# Reading a nanobody's interface with a STAS domain protein

Our starting design is a 115-residue nanobody with no settled position in the model against its target, a STAS domain-containing protein from Wohlfahrtiimonas. Every structure and binding effect here is a computed estimate, plausible but unmeasured.

Target sequence: MSDCLKATGQGVYQLIGEFNKFTIPEYDRVIRTAFKNEAPSLLSLNAVSRCDSAFVALLISYKHDYPSLALDAIPEQLSKLLMLYNVANWFTH

Starting nanobody: QLQLVESGGGLVQAGGSMRLSCAASRNIGYYIVGWHRQAPGKQRELVAKILFRFTDYADSVKGRFTISRDNTKNTVYLQMNSLKVEDTAVYYCAALNIAEEKYYWGQGTQVTVSS

A model of the two together, with the target as the first chain:
């Protein structure tokens, strides 16, 4: 349960591990449960080891539901995917 | 699987307005939907795109064009105001499912702006 998410308080969260189309359905359930208890303001991605295009879709859905959410420590792999889909500007505000 | 049908194109005088519609055969709320255009002899270019409340526009149309959607009708619109002759093109609707990396395209609708 806590393997994919670490809450450090005051809406600051760290995502941990591999985020892909196979892991995201379970991870999303865990993460959204935490977000309901304390709305996110900052999401650190420095511990995300691997990700794919499904992770991009997940992050957009979080930004939609929590408009003031900011991302930190964006991995190079994710940055390339954001550029590929031309959606990086949606996360910079 | 997913079918996109554009409508609303035609002939309009410069300075006029026109609204294009892109009707989808099923729910597209989680797709990036975009309008592209291709003028004769030119490459197809993105005009506007939308996902949820997030929108983006080509510099050439900012302030004149507005993309929007009606999820109850599975339809995306492009409102085009202050039309210029340079806006003359075939306009195509495209939908991208990011999670599955799959694009869908409509057949296109002609927009002709006369002076």
């Amino acid at each position: 349960m806590s393997d994919c998410l670490k809450a450090t308080g005051q809406g600051v969260y760290q995502l941990i591990g591999e985020f892909n189309k196979f892991t995201i359905p379970e991870y999303d359930r865990v993460i959204r449960t935490a977000f309901k208890n304390e709305a996110p303001s900052l999401l650190s991605l420095n511990a995300v080891s691997r990700c794919d295009s499904a992770f991009v879709a997940l992050l957009i859905s979080y930004k939609h539901d929590y408009p003031s959410l900011a991302l930190d420590a964006i991995p190079e792999q994710l940055s390339k995917l954001l550029m590929l889909y031309n959606v990086a500007n949606w996360f910079t505000h | 699987q997913l079918q996109l049908v554009e409508s609303g194109g035609g002939l309009v005088q410069a300075g006029g307005s026109m609204r294009l519609s892109c009707a989808a055969s099923r729910n597209i709320g989680y797709y990036i939907v975009g309008w592209h255009r291709q003028a004769p002899g030119k490459q197809r270019e993105l005009v506007a795109k939308i996902l949820f409340r997030f929108t983006d526009y080509a510099d050439s149309v900012k302030g004149r064009f507005t993309i929007s959607r009606d999820n109850t009708k599975n339809t995306v619109y492009l409102q085009m105001n202050s039309l210029k002759v340079e806006d003359t093109a075939v306009y195509y609707c495209a939908a991208l499912n990011i999670a599955e990396e799959k694009y869908y395209w409509g057949q296109g609708t002609q927009v002709t702006v006369s002076s």

Numbering runs sequentially along each chain, without an antibody scheme. All replacements are in the nanobody, whose binding loops are CDR1, CDR2 and CDR3. Each variant is made from, and compared with, the best design so far, called the parent.

## Arg53Ile

Isoleucine replaces CDR2's Arg53, whose contacts are unknown. Does this variant bind the target more tightly than the parent does?

Prediction: No, less tightly, so arginine stays. The replacement removes a charge and hydrogen-bond donors, but neither design sits definitely enough to show whether that matters.

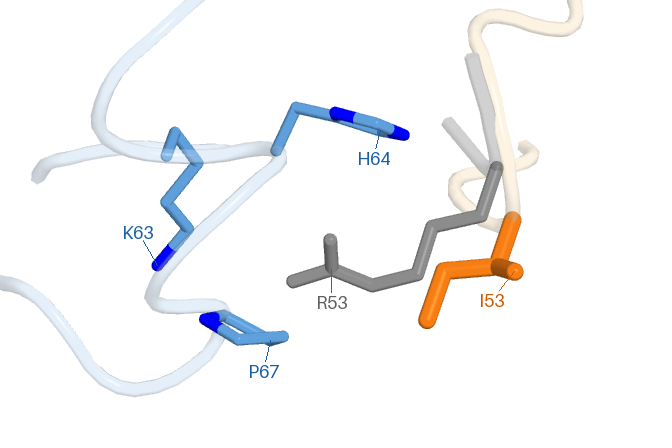
Arg53Ile, with the old side chain gray, the new one orange, and target Lys63, His64 and Pro67 blue. In every panel, a dashed line is a polar contact in that particular model; the discussion ignores those that don't recur across predictions.

## Tyr31Asp

CDR1's Tyr31, also without assignable contacts, becomes a small, acidic aspartate. If built, would this variant beat the parent at binding?

Prediction: Probably not; it would fall short. Its placement remains uncertain, so contacts offer no explanation, and we keep tyrosine.

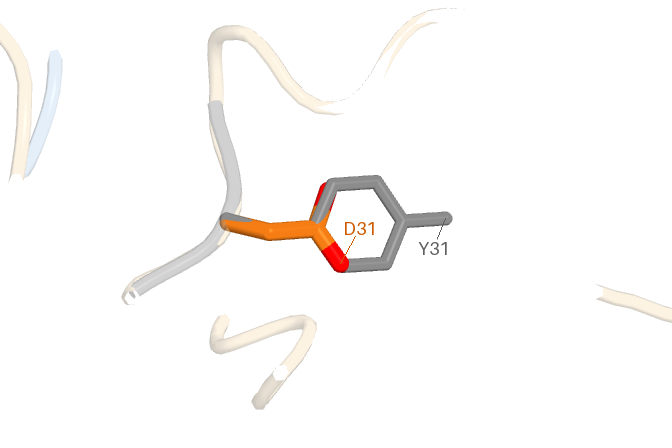
Tyr31Asp in overlaid models, with no target residue near enough to draw.

## Ile32Leu

Next door, Ile32 has no established partner either. Is binding enhanced when it becomes leucine?

Prediction: Yes, enhanced, and this variant becomes the parent. The nanobody now takes a definite position, with Leu32 against target Trp90. Moving the side chain's branch one carbon outward may let the same hydrophobic bulk fit that ring better.

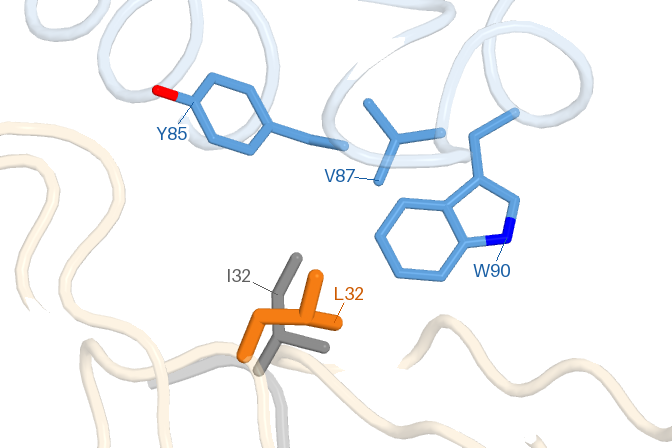
Ile32Leu beside target Tyr85, Val87 and Trp90.

## Phe52Gly

CDR2's Phe52 rests against target Ile60, Ser61 and His64. Does a variant with glycine here bind more tightly?

Prediction: No, far less tightly. The model can no longer place the nanobody reliably. Glycine probably leaves this stretch of target helix uncovered while making the loop more flexible.

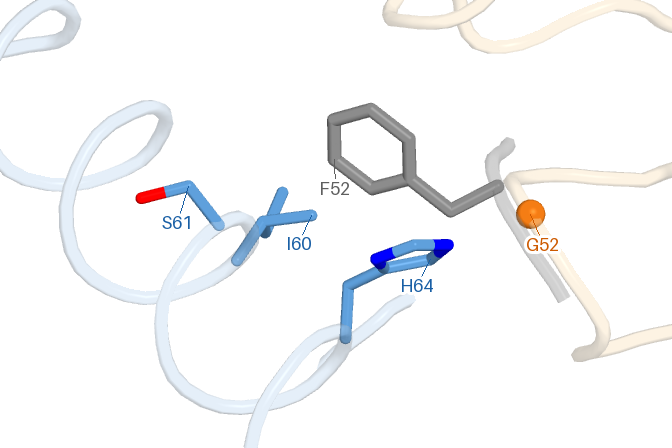
Phe52Gly beside target Ile60, Ser61 and His64.

## Leu96Thr

In CDR3, Leu96 touches target Tyr85. Would a variant built with threonine outdo the parent?

Prediction: Probably not; it would bind more weakly. No clear arrangement emerges. Threonine is shorter and more polar, so it plausibly covers the tyrosine ring less well.

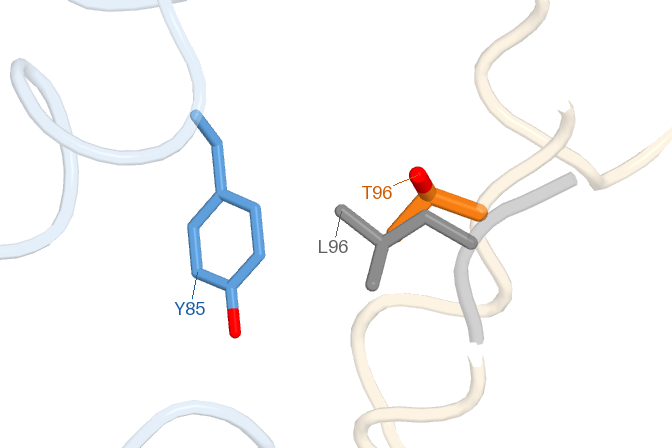
Leu96Thr near target Tyr85.

## Leu51Ala

CDR2's Leu51 meets target Ile60 and Trp90. Is binding enhanced by trimming it to alanine?

Prediction: No, diminished. The nanobody's position becomes uncertain, perhaps because a lone methyl group cannot span these hydrophobic partners.

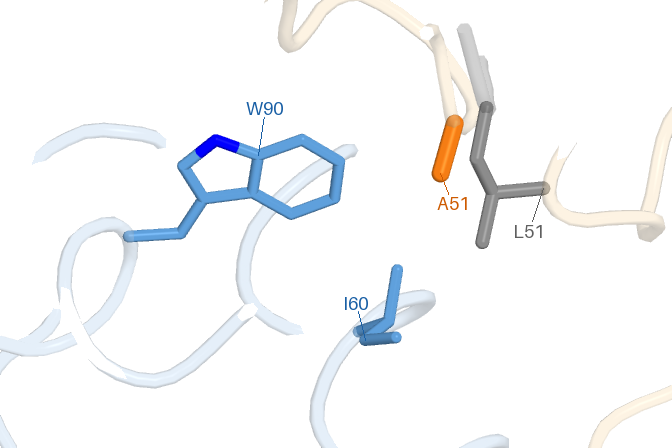
Leu51Ala with target Ile60 and Trp90.

## Leu96Tyr + Ile98Gln

Both replacements fall in CDR3, where Leu96 touches target Tyr85 and Ile98 lies against target Ser53, Val56, Ala57 and Tyr85. Does this variant hold on more tightly?

Prediction: No, far less tightly, and it has no dependable placement. Tyrosine may crowd the site, or glutamine may bring a polar amide into a largely nonpolar patch. We cannot separate their effects.

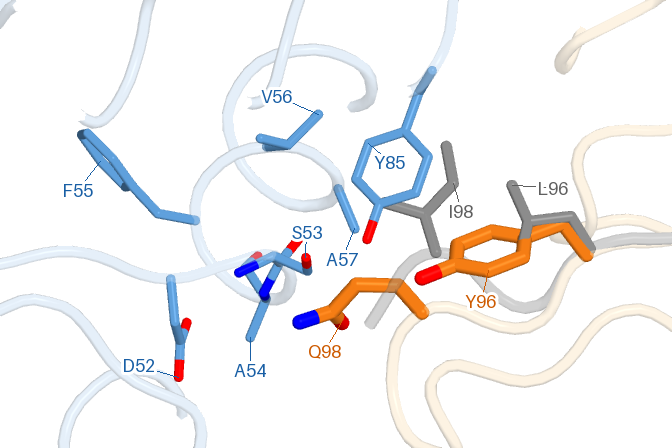
Leu96Tyr + Ile98Gln overlaid on the parent, with target residues including Ser53, Val56, Ala57 and Tyr85.

## Phe54Trp

CDR2's Phe54 nestles among target Ile60, Lys63, His64 and Trp90. Assuming we built the tryptophan variant, would it beat the parent?

Prediction: Probably not; it would fall short. The complex loses its definition, suggesting that a space suited to phenylalanine does not readily accept a larger ring system.

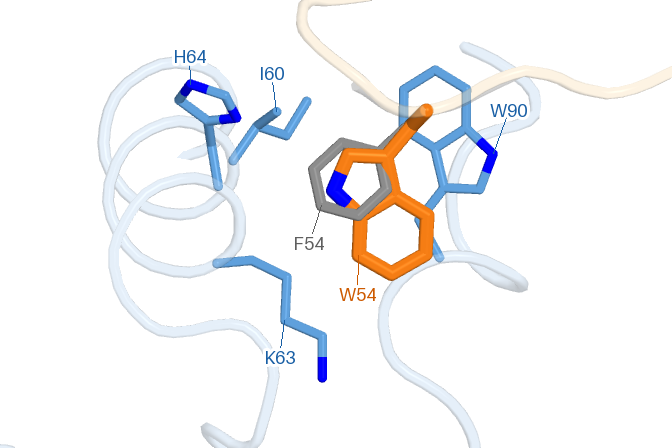
Phe54Trp overlaid on the parent, among target Ile60, Lys63, His64 and Trp90.

## Leu51Phe

We return to Leu51, lying against target Ile60 and Trp90. Is binding enhanced by phenylalanine?

Prediction: No, diminished, and again the nanobody fails to settle. Hydrophobicity alone seems insufficient: a broad, rigid ring may fit poorly where an aliphatic chain can adjust.

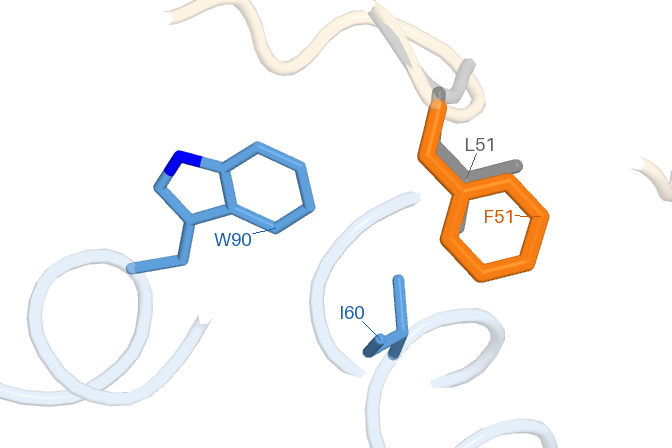
Leu51Phe with target Ile60 and Trp90.

## Asp56Leu + Ala99Arg

CDR2's Asp56 hydrogen-bonds to target Asn89, while CDR3's Ala99 touches target Ala54. Does a variant with leucine and arginine, respectively, bind more tightly?

Prediction: No, far less tightly, with no trustworthy arrangement. Leucine's side chain cannot make that hydrogen bond, and arginine may be too bulky for alanine's place. Either or both could be responsible.

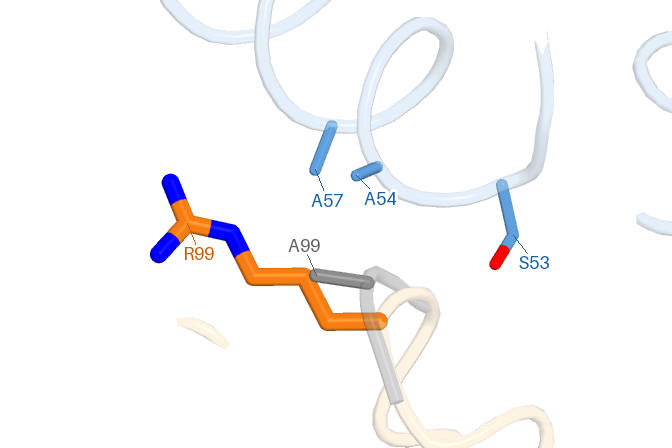
Ala99Arg near target Ser53, Ala54 and Ala57.

## Arg53Lys

Arg53 now leans on target His64, hydrogen-bonding to its side chain and backbone. Would lysine, which keeps the positive charge, make a better binder?

Prediction: Probably not; it would trail the parent. The placement becomes doubtful. With isoleucine also falling short, arginine's reach and flat, hydrogen-bonding tip seem to matter beyond charge alone.

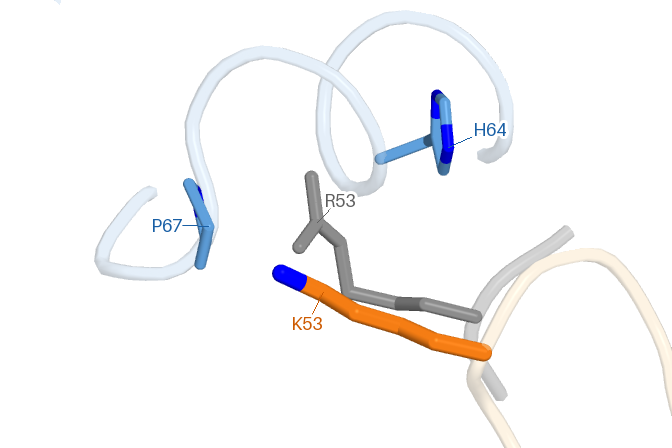
Arg53Lys near target His64 and Pro67.

## Leu51Met

Leu51, still touching target Ile60 and Trp90, now becomes methionine. Is binding enhanced?

Prediction: Yes, greatly enhanced, and this is our new parent. Met51 keeps the same partners, while the nanobody's Asp56 gains a hydrogen bond and close contact with target Trp90. A slender, flexible chain probably fills the space better than short alanine, branched leucine or rigid phenylalanine, letting nearby residues settle.

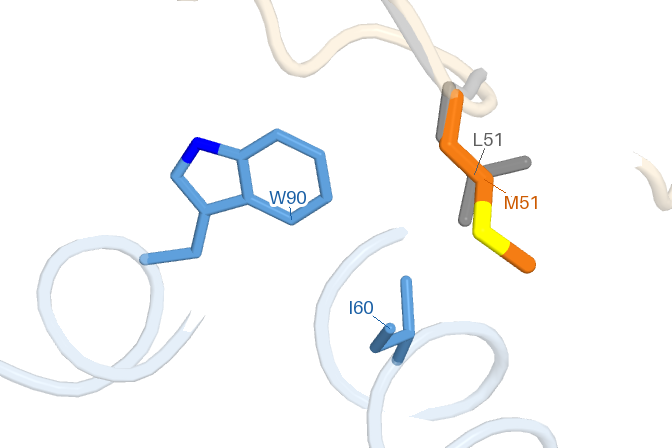
Leu51Met with target Ile60 and Trp90.

## Phe54Met + Ile98Val

Phe54 contacts target Ile60, Lys63, His64 and Trp90, and Ile98 contacts target Ser53, Val56, Ala57 and Tyr85. Do methionine and valine in their places give tighter binding?

Prediction: No, far weaker. Met54 loses target Ile60 and His64, and Val98 loses target Ser53. Elsewhere, Arg53 drops its hydrogen bond to the target's His64 side chain, and Asp56 parts from target Trp90. Underfilling seems to loosen neighboring contacts too, though we cannot apportion the loss between the replacements.

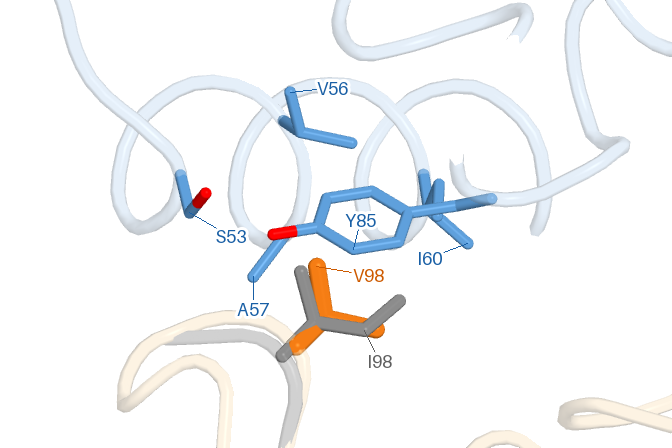
Ile98Val among target Ser53, Val56, Ala57, Ile60 and Tyr85.

## Tyr31Asp

In the current parent, Tyr31 makes no consistent contact with the target. Would the aspartate variant come out ahead in this setting?

Prediction: Probably not; they would be about even, and tyrosine stays. Asp31 finds no lasting partner either. The same replacement hurts the starting design, so its effect apparently depends on the surrounding sequence.

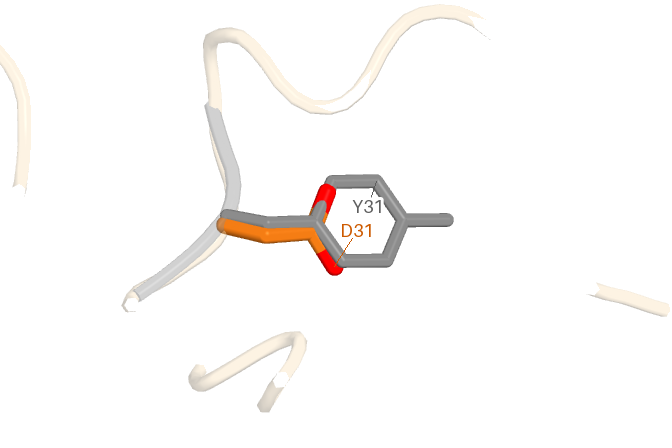
Tyr31Asp, with no target residue near enough to draw.

## Met51Leu + Ala99Gln

Met51, against target Ile60 and Trp90, reverts to leucine, while Ala99, against target Ala54, grows into glutamine. Is binding enhanced?

Prediction: No, greatly diminished, and the nanobody's position is unclear. We have already seen leucine trail methionine by a wide margin, so the reversal could be enough. Glutamine's own effect remains unknown.

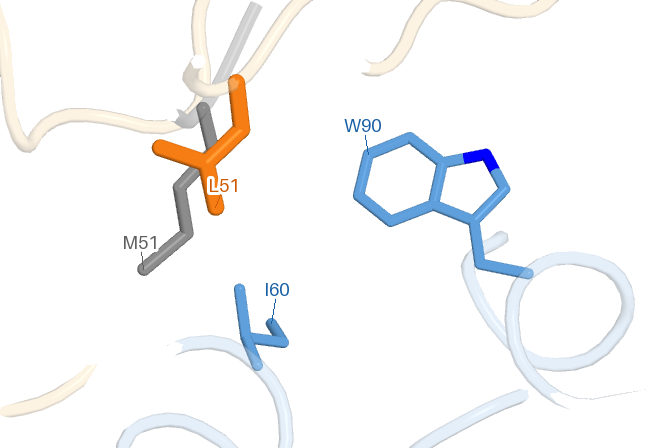
Met51Leu with target Ile60 and Trp90.

## Phe52Tyr + Lys102Glu

Phe52, on target Ile60, Ser61 and His64, gains a hydroxyl group. CDR3's Lys102, with no regular target partner, reverses its charge. Does this variant bind more tightly?

Prediction: Yes, more tightly, and both replacements pass into the parent. Tyr52 keeps the ring's partners, Glu102 makes no persistent contact, and Arg53 gains a hydrogen bond to target Lys63's backbone and a contact with target Pro67. CDR2 may be sitting more snugly, but neither replacement can claim the credit alone.

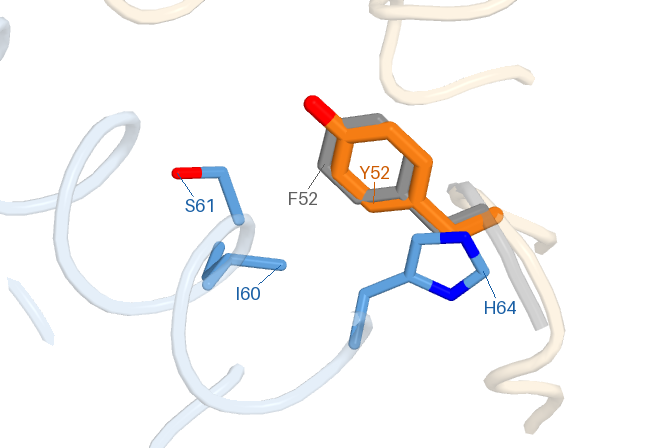
Phe52Tyr beside target Ile60, Ser61 and His64.

## Tyr52Thr

Tyr52 covers target Ile60, Ser61 and His64. Would threonine, which also carries a hydroxyl, beat it at binding?

Prediction: Probably not; it would fall far short. As with glycine here, no reliable complex emerges. The aromatic ring, shared by phenylalanine and tyrosine, looks like the feature this helix needs.

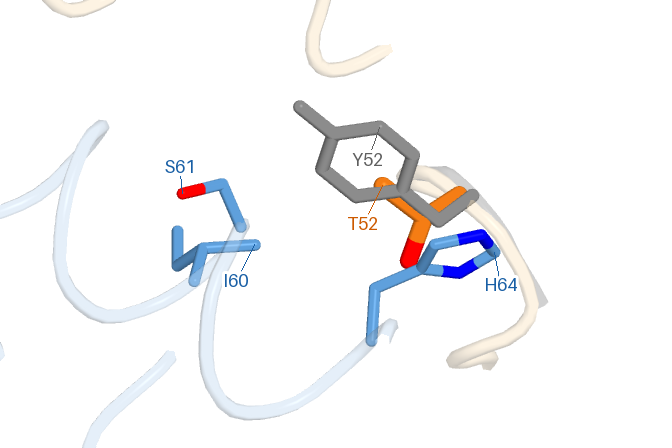
Tyr52Thr beside target Ile60, Ser61 and His64.

## Arg53Phe + Glu101Ile

Arg53 hydrogen-bonds to target Lys63's backbone and touches target His64 and Pro67. CDR3's Glu101 touches and hydrogen-bonds to target Ser53. Is binding enhanced by making both hydrophobic?

Prediction: No, diminished. Phe53 has no stable partner, and Ile101 still touches target Ser53 but without the hydrogen bond. Lost polar interactions are a likely cause, although each position's share is unresolved.

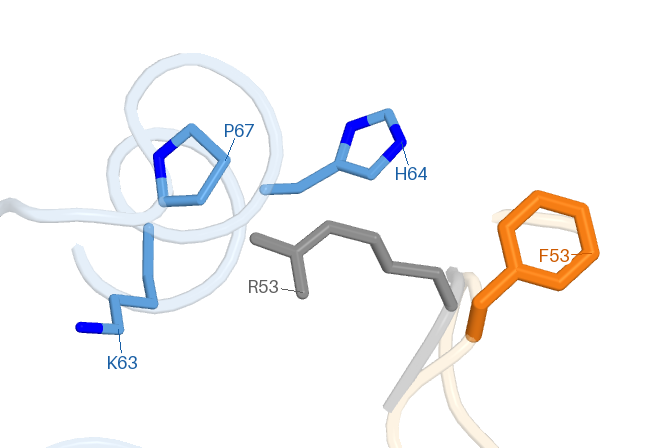
Arg53Phe near target Lys63, His64 and Pro67.

## Glu100Arg

CDR3's Glu100 forms a salt bridge with target Lys21. Does a variant with the opposite charge here bind more tightly?

Prediction: No, about as tightly, so the parent stands. Arg100 makes no lasting target contact. The salt bridge apparently contributes little, as often happens when water competes for both charges.

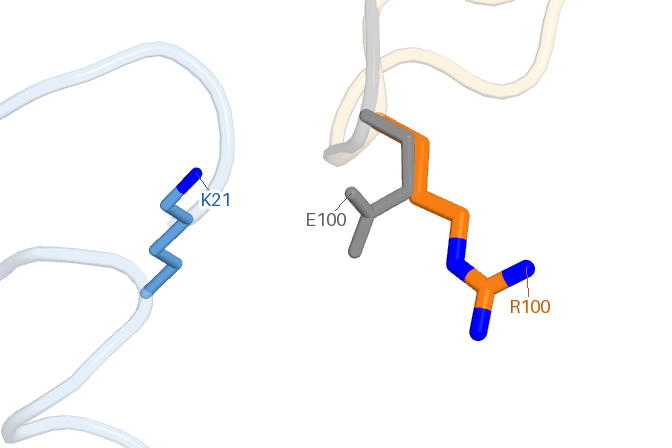
Glu100Arg near target Lys21.

## What this target wants from a binder

The best design carries Ile32Leu + Leu51Met + Phe52Tyr + Lys102Glu. It has a well-defined modelled interface and is predicted to bind far better than the start.

Its sequence: QLQLVESGGGLVQAGGSMRLSCAASRNIGYYLVGWHRQAPGKQRELVAKIMYRFTDYADSVKGRFTISRDNTKNTVYLQMNSLKVEDTAVYYCAALNIAEEEYYWGQGTQVTVSS

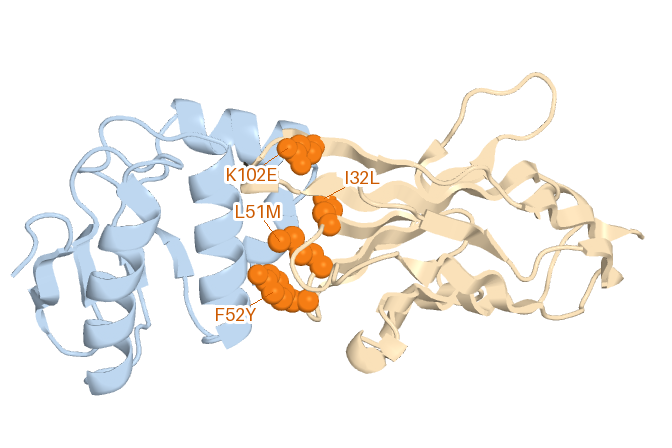
The whole complex, with the target pale blue, the nanobody pale orange, and side chains that differ from the start as orange spheres.

The predictions favor a hydrophobic center, built mainly from CDR2, over target Ile60, His64 and Trp90. On the nanobody, that means leucine at 32, flexible methionine at 51, an aromatic ring at 52 and phenylalanine at 54. CDR3 adds aliphatic cover, with Leu96 on target Tyr85, Ile98 reaching target Val56 and Ala57, and small Ala99 against target Ala54.

Around this center, they favor hydrogen bonds: Arg53 to target Lys63's backbone, Asp56 to target Asn89 and Trp90, and Glu101 to target Ser53. Lys49 also bonds to target Asn86's backbone, though no variant tests it. Nanobody positions 56, 98, 99 and 101 change only in paired replacements, so their preferences are less certain, while 31 and 100 appear tolerant once the interface is established.

The predictions argue against removing the ring at nanobody position 52, putting a tiny or aromatic side chain at 51, enlarging 54, making 96 small and polar, or giving up arginine at 53, even for lysine.